The target is the cell division protein ZapA from Gammaproteobacteria.

Target sequence: MSDMEVVPLKIFGRDISLSCPADEKEDLLMAAELLKSELDGIENKSNALILAGLSLANKFLKNESKSEISSEDESKISELIKNIENIIEN

Starting minibinder: SSERNRILLENIEEARELVRRGSMLTREGARLFALIAAALAQGGVEEEVLDAAEELFAEGEEAVRRAN

All structures and changes in binding described here come from computation, not experiment.

## Round 1: L25Y+F33M

The binder's loop residue L25 rests on target F60 and pairs backbones with S65, while its F33, in helix 2, covers target L56, A57 and F60. With both mutations, the complex is predicted to be more stable, and this becomes the template. Both replacements keep those partners, and binder N68 gains a hydrogen bond to target N63. Flexible methionine may fit this hydrophobic patch better, but neither mutation is tested alone.

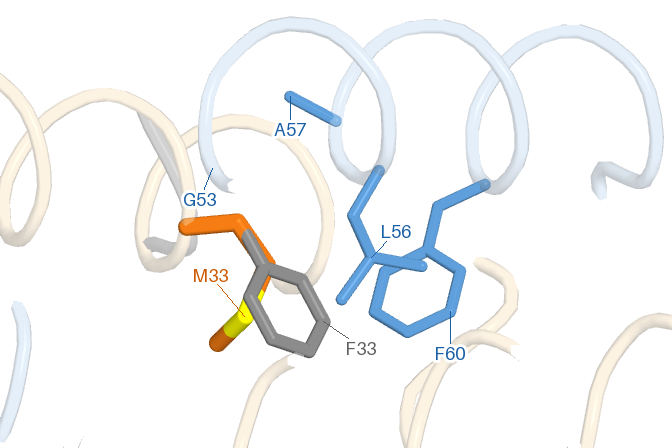
F33M, with the old side chain gray, the new one orange, and target G53, L56, A57 and F60 blue. Throughout, dashed lines are the polar contacts of just the one model drawn; a bond that most other predictions lack is treated as absent in the text.

## Round 2: R31K+G60L

Binder R31, in helix 2, forms a salt bridge with target E85; G60, in helix 3, grazes target L56 and F60. The model says these mutations likely diminish binding. K31 keeps the bridge, but the binder shifts and its A30 leaves target A57 and L61. Leucine may need more room than glycine leaves.

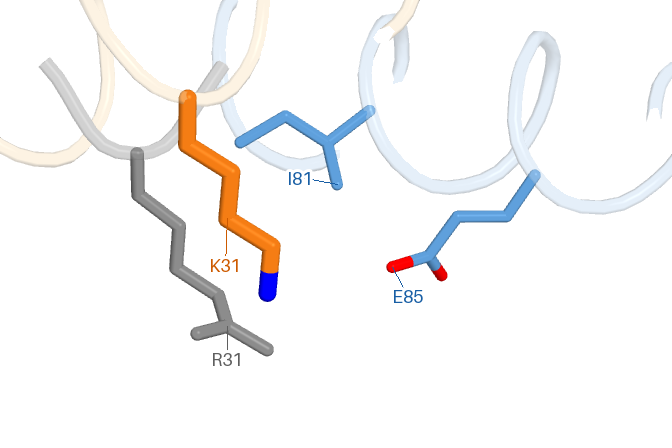
R31K beside target I81 and E85.

## Round 3: E28K+A39H

On binder helix 2, E28 touches target I81 and A39 touches target I88. The pair is predicted to be detrimental. K28 hydrogen-bonds to target S78 and H39 to the target's I84 backbone, but binder L35 and A37 lose packing, which the polar gains apparently cannot repay.

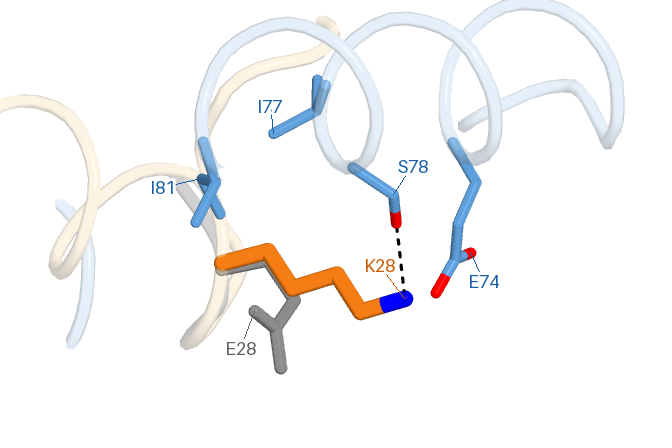
E28K near target S78 and I81, with the old binder overlaid on the new pose.

## Round 4: A34G+A37S+L50K+F57L

In helix 2, A34 skims target L54 and A57, and A37 nestles against target I50, G53 and L54. Helix 3's L50 and F57 flank target L49. Predicted binding is severely impaired. The binder moves: S37 hydrogen-bonds to the target's S46 backbone, L57 meets target A48 and L49, and K50 disengages. Removing so much hydrophobic surface probably unseats it.

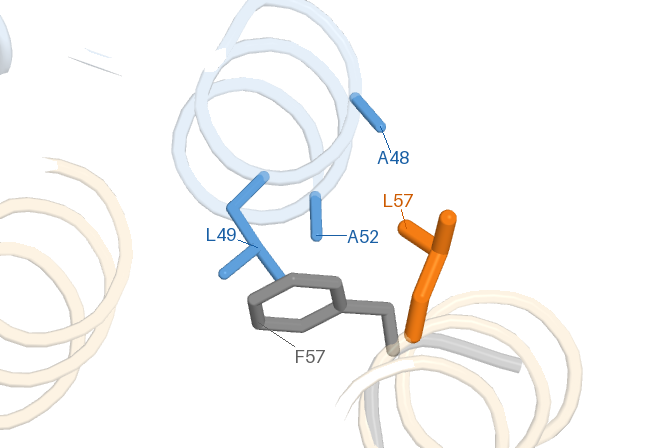
F57L near target A48, L49 and A52, with the old binder overlaid on the new pose.

## Round 5: A53R+L56M

Binder A53 and L56, in helix 3, only brush target L49 and L56, respectively. Of template and variant, the template is by far the better predicted binder. Neither new residue holds a contact, and the pose changes. Arginine may be hard to accommodate, though such light contacts explain little.

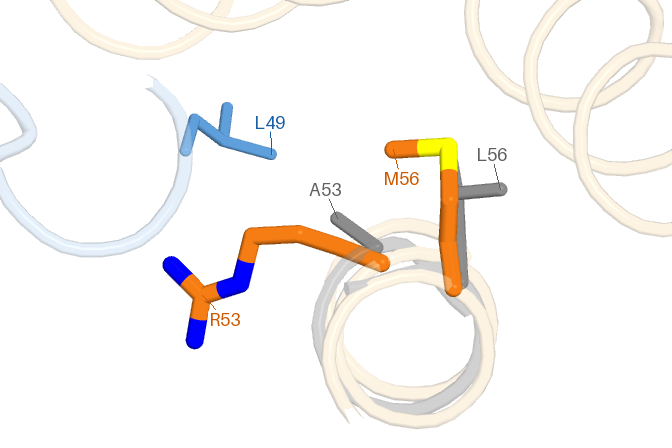
A53R+L56M near target L49, with the old binder overlaid on the new pose.

## Round 6: E14Q+A38V

E14, in helix 1, pairs with target K76 and touches L80; A38, in helix 2, just reaches target I88. Carrying these mutations, the binder is essentially unchanged in predicted binding, so the template stays. Q14 hydrogen-bonds to K76 and V38 packs against I88, suggesting that this salt bridge is replaceable.

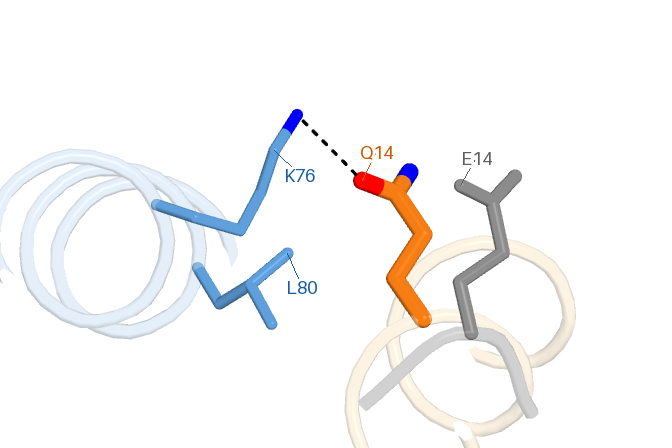
E14Q beside target K76 and L80.

## Round 7: R27M+L40E

At opposite ends of helix 2, R27 lightly contacts target L61 and E64, and L40 target L49 and I50. With these mutations, the complex is expected to be far less stable. No reliable pose emerges, so there are no contacts to interpret. A carboxylate beside hydrophobic residues is one plausible cause.

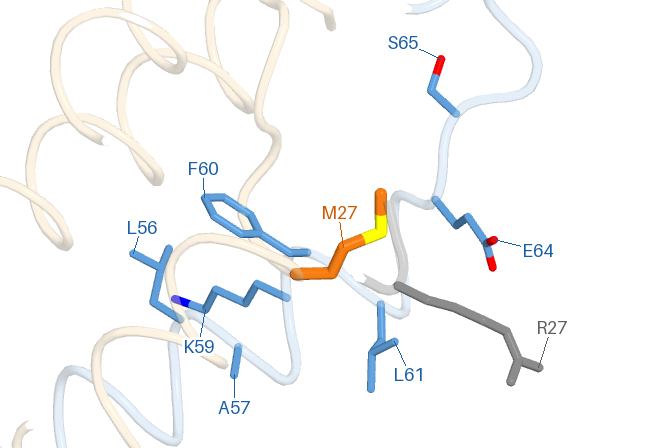
R27M near target F60, L61 and E64, with the variant overlaid on the earlier pose.

## Round 8: N11T+A41G+Q42Y+V64I

N11, in helix 1, contacts target L80, N83 and I84, and A41, ending helix 2, touches target I50. The binder's loop residue Q42 engages target I88, and V64, in helix 3, meets target F60. The model says the set likely enhances binding, and it becomes the template.

T11 gives up a hydrogen bond to N83 but keeps L80 and I84, while G41 loosens from I50. Y42 retains both packing and a backbone hydrogen bond with I88, and I64 reaches target K59 as well as F60. Better nonpolar packing may be responsible, though no single mutation can take the credit.

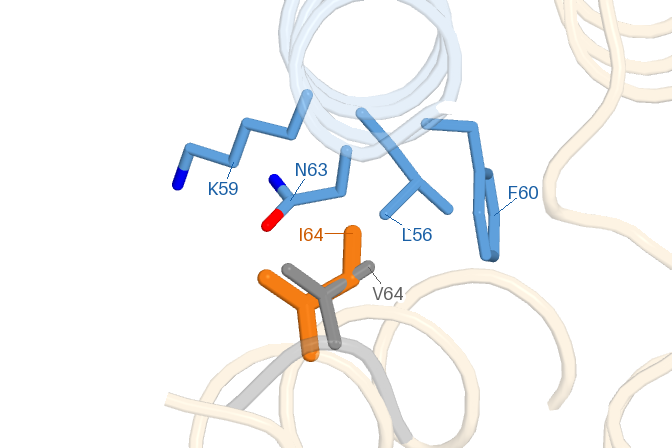
V64I beside target K59 and F60.

## Round 9: A37V+L56Q

Binder A37 sits against target I50, G53 and L54, while binder L56 grazes the target's L56. These mutations are predicted to be strongly detrimental. The binder repositions, taking V37 to target L39 and L49 and leaving Q56 without a steady partner. Branched valine may be too bulky opposite G53.

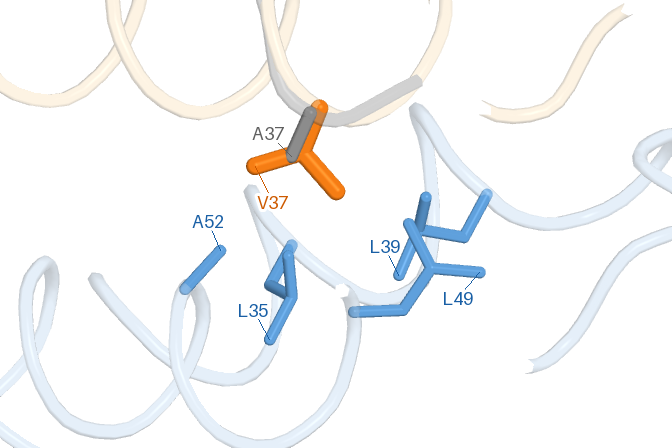
A37V near target L39 and L49, with the old binder overlaid on the new pose.

## Round 10: E14I+L32V+A37E+E54K

Binder E14 and L32 both touch target L80, A37 faces target G53, and E54 bridges to target K45. Modelled binding is greatly impaired. In a displaced pose, E37 lies by target N47 and A48, V32 loses target I77, and K54 disengages. Charge in a snug nonpolar site and repulsion from K45 could both contribute.

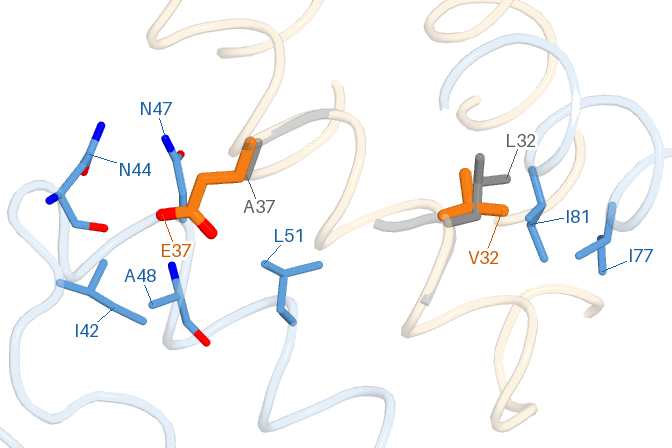
A37E+L32V near target N47, A48 and I81, with the old binder overlaid on the new pose.

## Round 11: E14N+Y25A+A34R+L50K

Binder E14 touches target K76 and L80, and Y25 lies along target F60 and N63–S65. Binder A34 skims target L54 and A57, and L50 meets target K45, S46 and L49. Neither template nor variant is clearly the better predicted binder, so the template stays. A25 keeps only the backbone bond to S65, R34 packs against L54 and A57, and K50 hydrogen-bonds to S46. These positions seem tolerant, although gains may be offsetting losses.

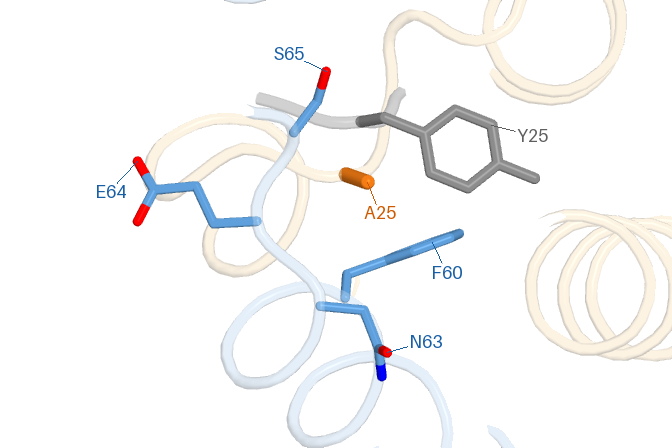
Y25A beside target F60, N63, E64 and S65.

## Round 12: R21Q+A37V

R21, in helix 1, forms a salt bridge with target D73, and binder A37 contacts target I50, G53 and L54. Carrying both mutations, the binder has weaker predicted binding than the template. V37 keeps alanine's partners this time, but Q21 loses the bridge, and binder L40 and L50 shed contacts. Either lost charge pairing or crowding could explain it.

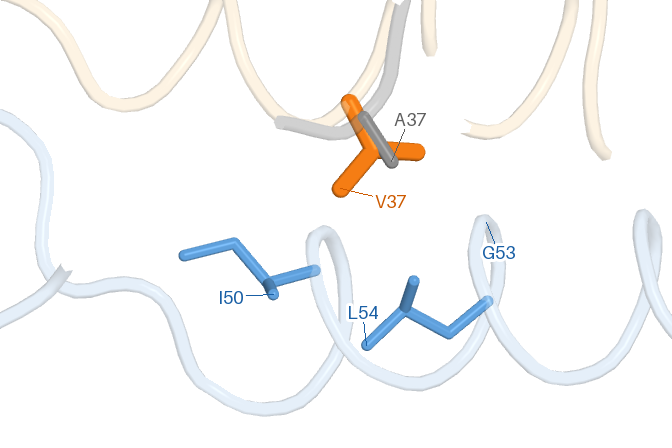
A37V against target I50, G53 and L54.

## Round 13: T11H+L32F+L35F+A38L

Binder T11, L32 and L35 line the target's hydrophobic stripe from I77 to I88; binder A38 has no steady partner. With these mutations, the complex is predicted to be much less stable. H11 hydrogen-bonds to target N83, both phenylalanines stay on the stripe, and L38 remains unengaged. The contacts do not explain the drop, though overpacking is possible.

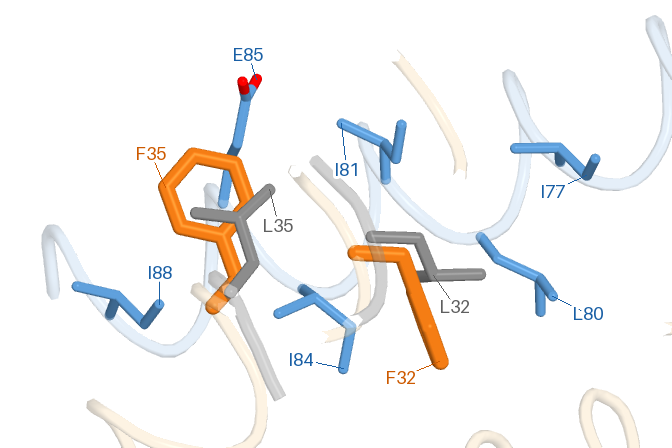
L35F+L32F against target L80, I81, I84 and I88.

## Round 14: A34V+A37F+Y42S+E61S

Binder A34 and A37 lie around target L54, Y42 holds target I88, and E61, in helix 3, bridges to target K59. The model says this combination likely diminishes binding. V34 packs against L54 and F37 against target L49 and G53, which binder F57 loses. The ring may displace F57, and both serines appear too short to keep the old interactions.

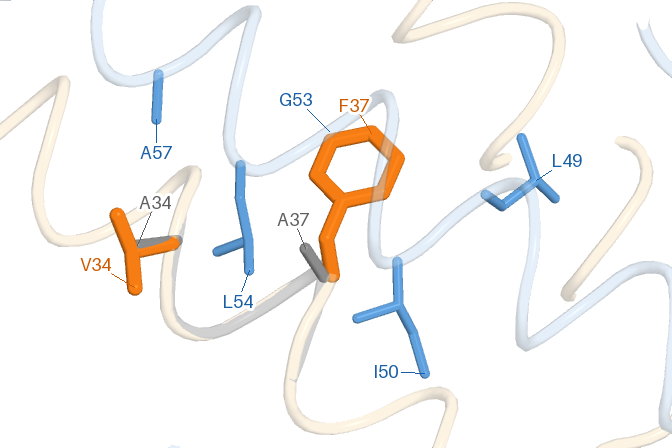
A37F+A34V near target L49, G53 and L54, with the old binder overlaid on the new pose.

## Round 15: Y25I+E28W

Binder Y25 contacts target F60 and N63–S65, while E28 only skirts target I77 and I81. The pair is predicted to be roughly neutral and is not kept. I25 preserves the backbone bond to S65, which needs no particular side chain, and W28 stays peripheral, probably adding little.

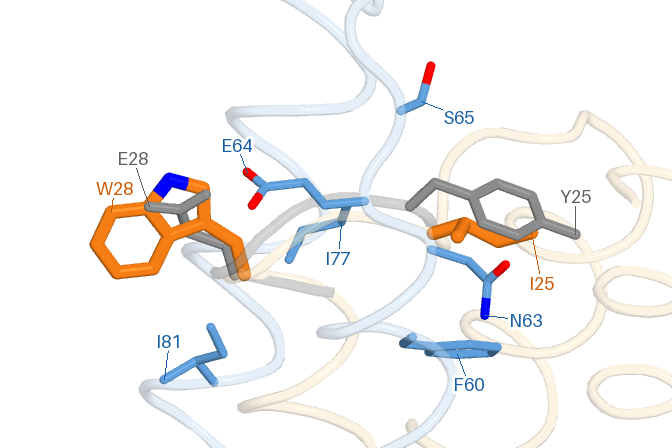
Y25I+E28W near target F60, S65, I77 and I81.

## Round 16: E61Q+I64W

Binder E61 pairs with target K59 and touches target L56; binder I64 covers target K59 and F60. Computed binding is impaired. Q61 trades the salt bridge for a hydrogen bond, and W64 loses F60. Both charge and shape probably match less well.

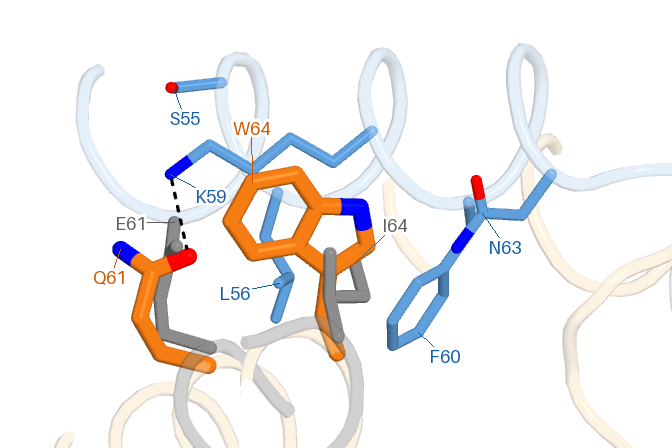
I64W+E61Q beside target L56, K59 and F60.

## Round 17: A30I+A34G+G41P+E61W

In helix 2, A30 touches target L61, while A34 and G41 make only glancing contacts; binder E61 bridges to target K59. Of the two designs, the template is the better predicted binder. The variant docks differently, with I30 near target L34 and E38, P41 on target N44, and W61 on target L51. Glycine and proline may weaken the helix, compounding the lost bridge.

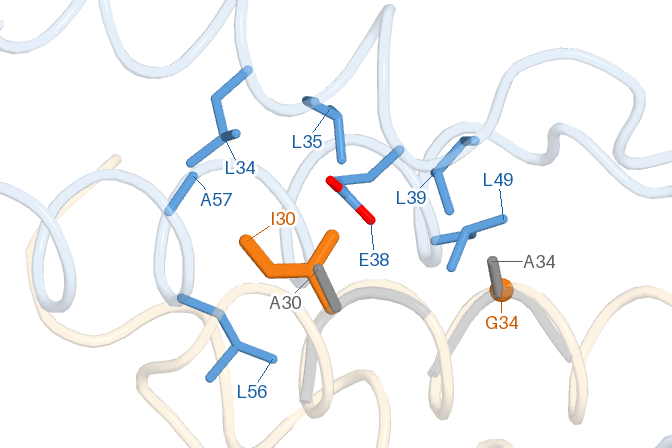
A30I+A34G near target L34, E38 and L39, with the old binder overlaid on the new pose.

## Round 18: L32F+E54D

Binder L32 fits against target I77, L80 and I81, and E54 pairs with target K45. Carrying these mutations, the binder is expected to bind more weakly than the template. F32 loses I77, and D54 touches target L49 without making the bridge. Aspartate is probably too short, and the flat ring may fit less well than leucine.

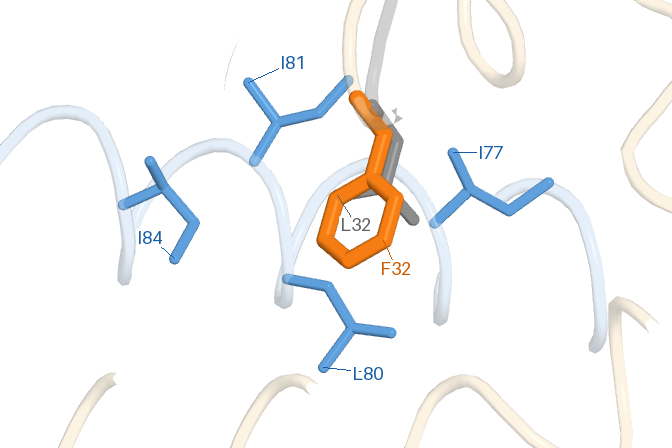
L32F among target I77, L80, I81 and I84.

## What the predictions favor

The best design is the round 8 template, carrying L25Y+F33M and N11T+A41G+Q42Y+V64I. It is predicted to bind far better than the start, with a confidently modelled interface.

Final sequence: SSERNRILLETIEEARELVRRGSMYTREGARLMALIAAALGYGGVEEEVLDAAEELFAEGEEAIRRAN

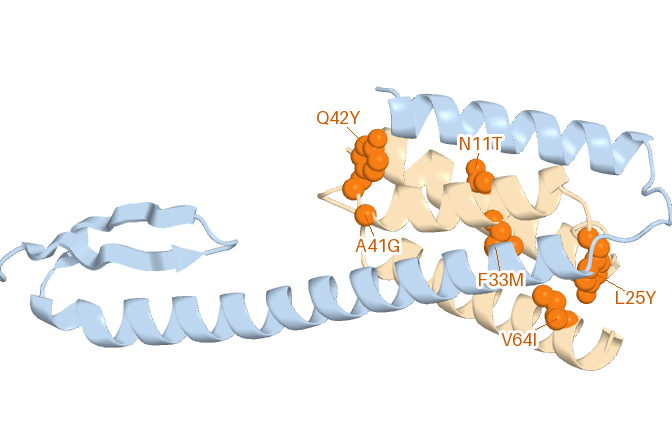
The final complex, with the target pale blue, the binder pale orange, and side chains changed from the start as orange spheres.

The predictions favor moderately sized side chains against two hydrophobic stretches of ZapA. Binder T11, L32 and L35 follow the target's I77–I88 stripe, with Y42 capping its end. Binder A30, M33, A37, L40, F57 and I64 cover target L49 through L61. Around these, binder R21 and R31 pair with target D73 and E85, and binder E54 and E61 with target K45 and K59.

Binder positions 14 and 25 appear permissive, whereas position 37 seems to want alanine: every variant replacing it fares worse, though always alongside other mutations. With the same caveat, the predictions argue against aromatic bulk at binder positions 32, 35 and 64, charge at 40 or 53, replacing L56, and shortening, neutralizing or reversing the glutamates at 54 and 61.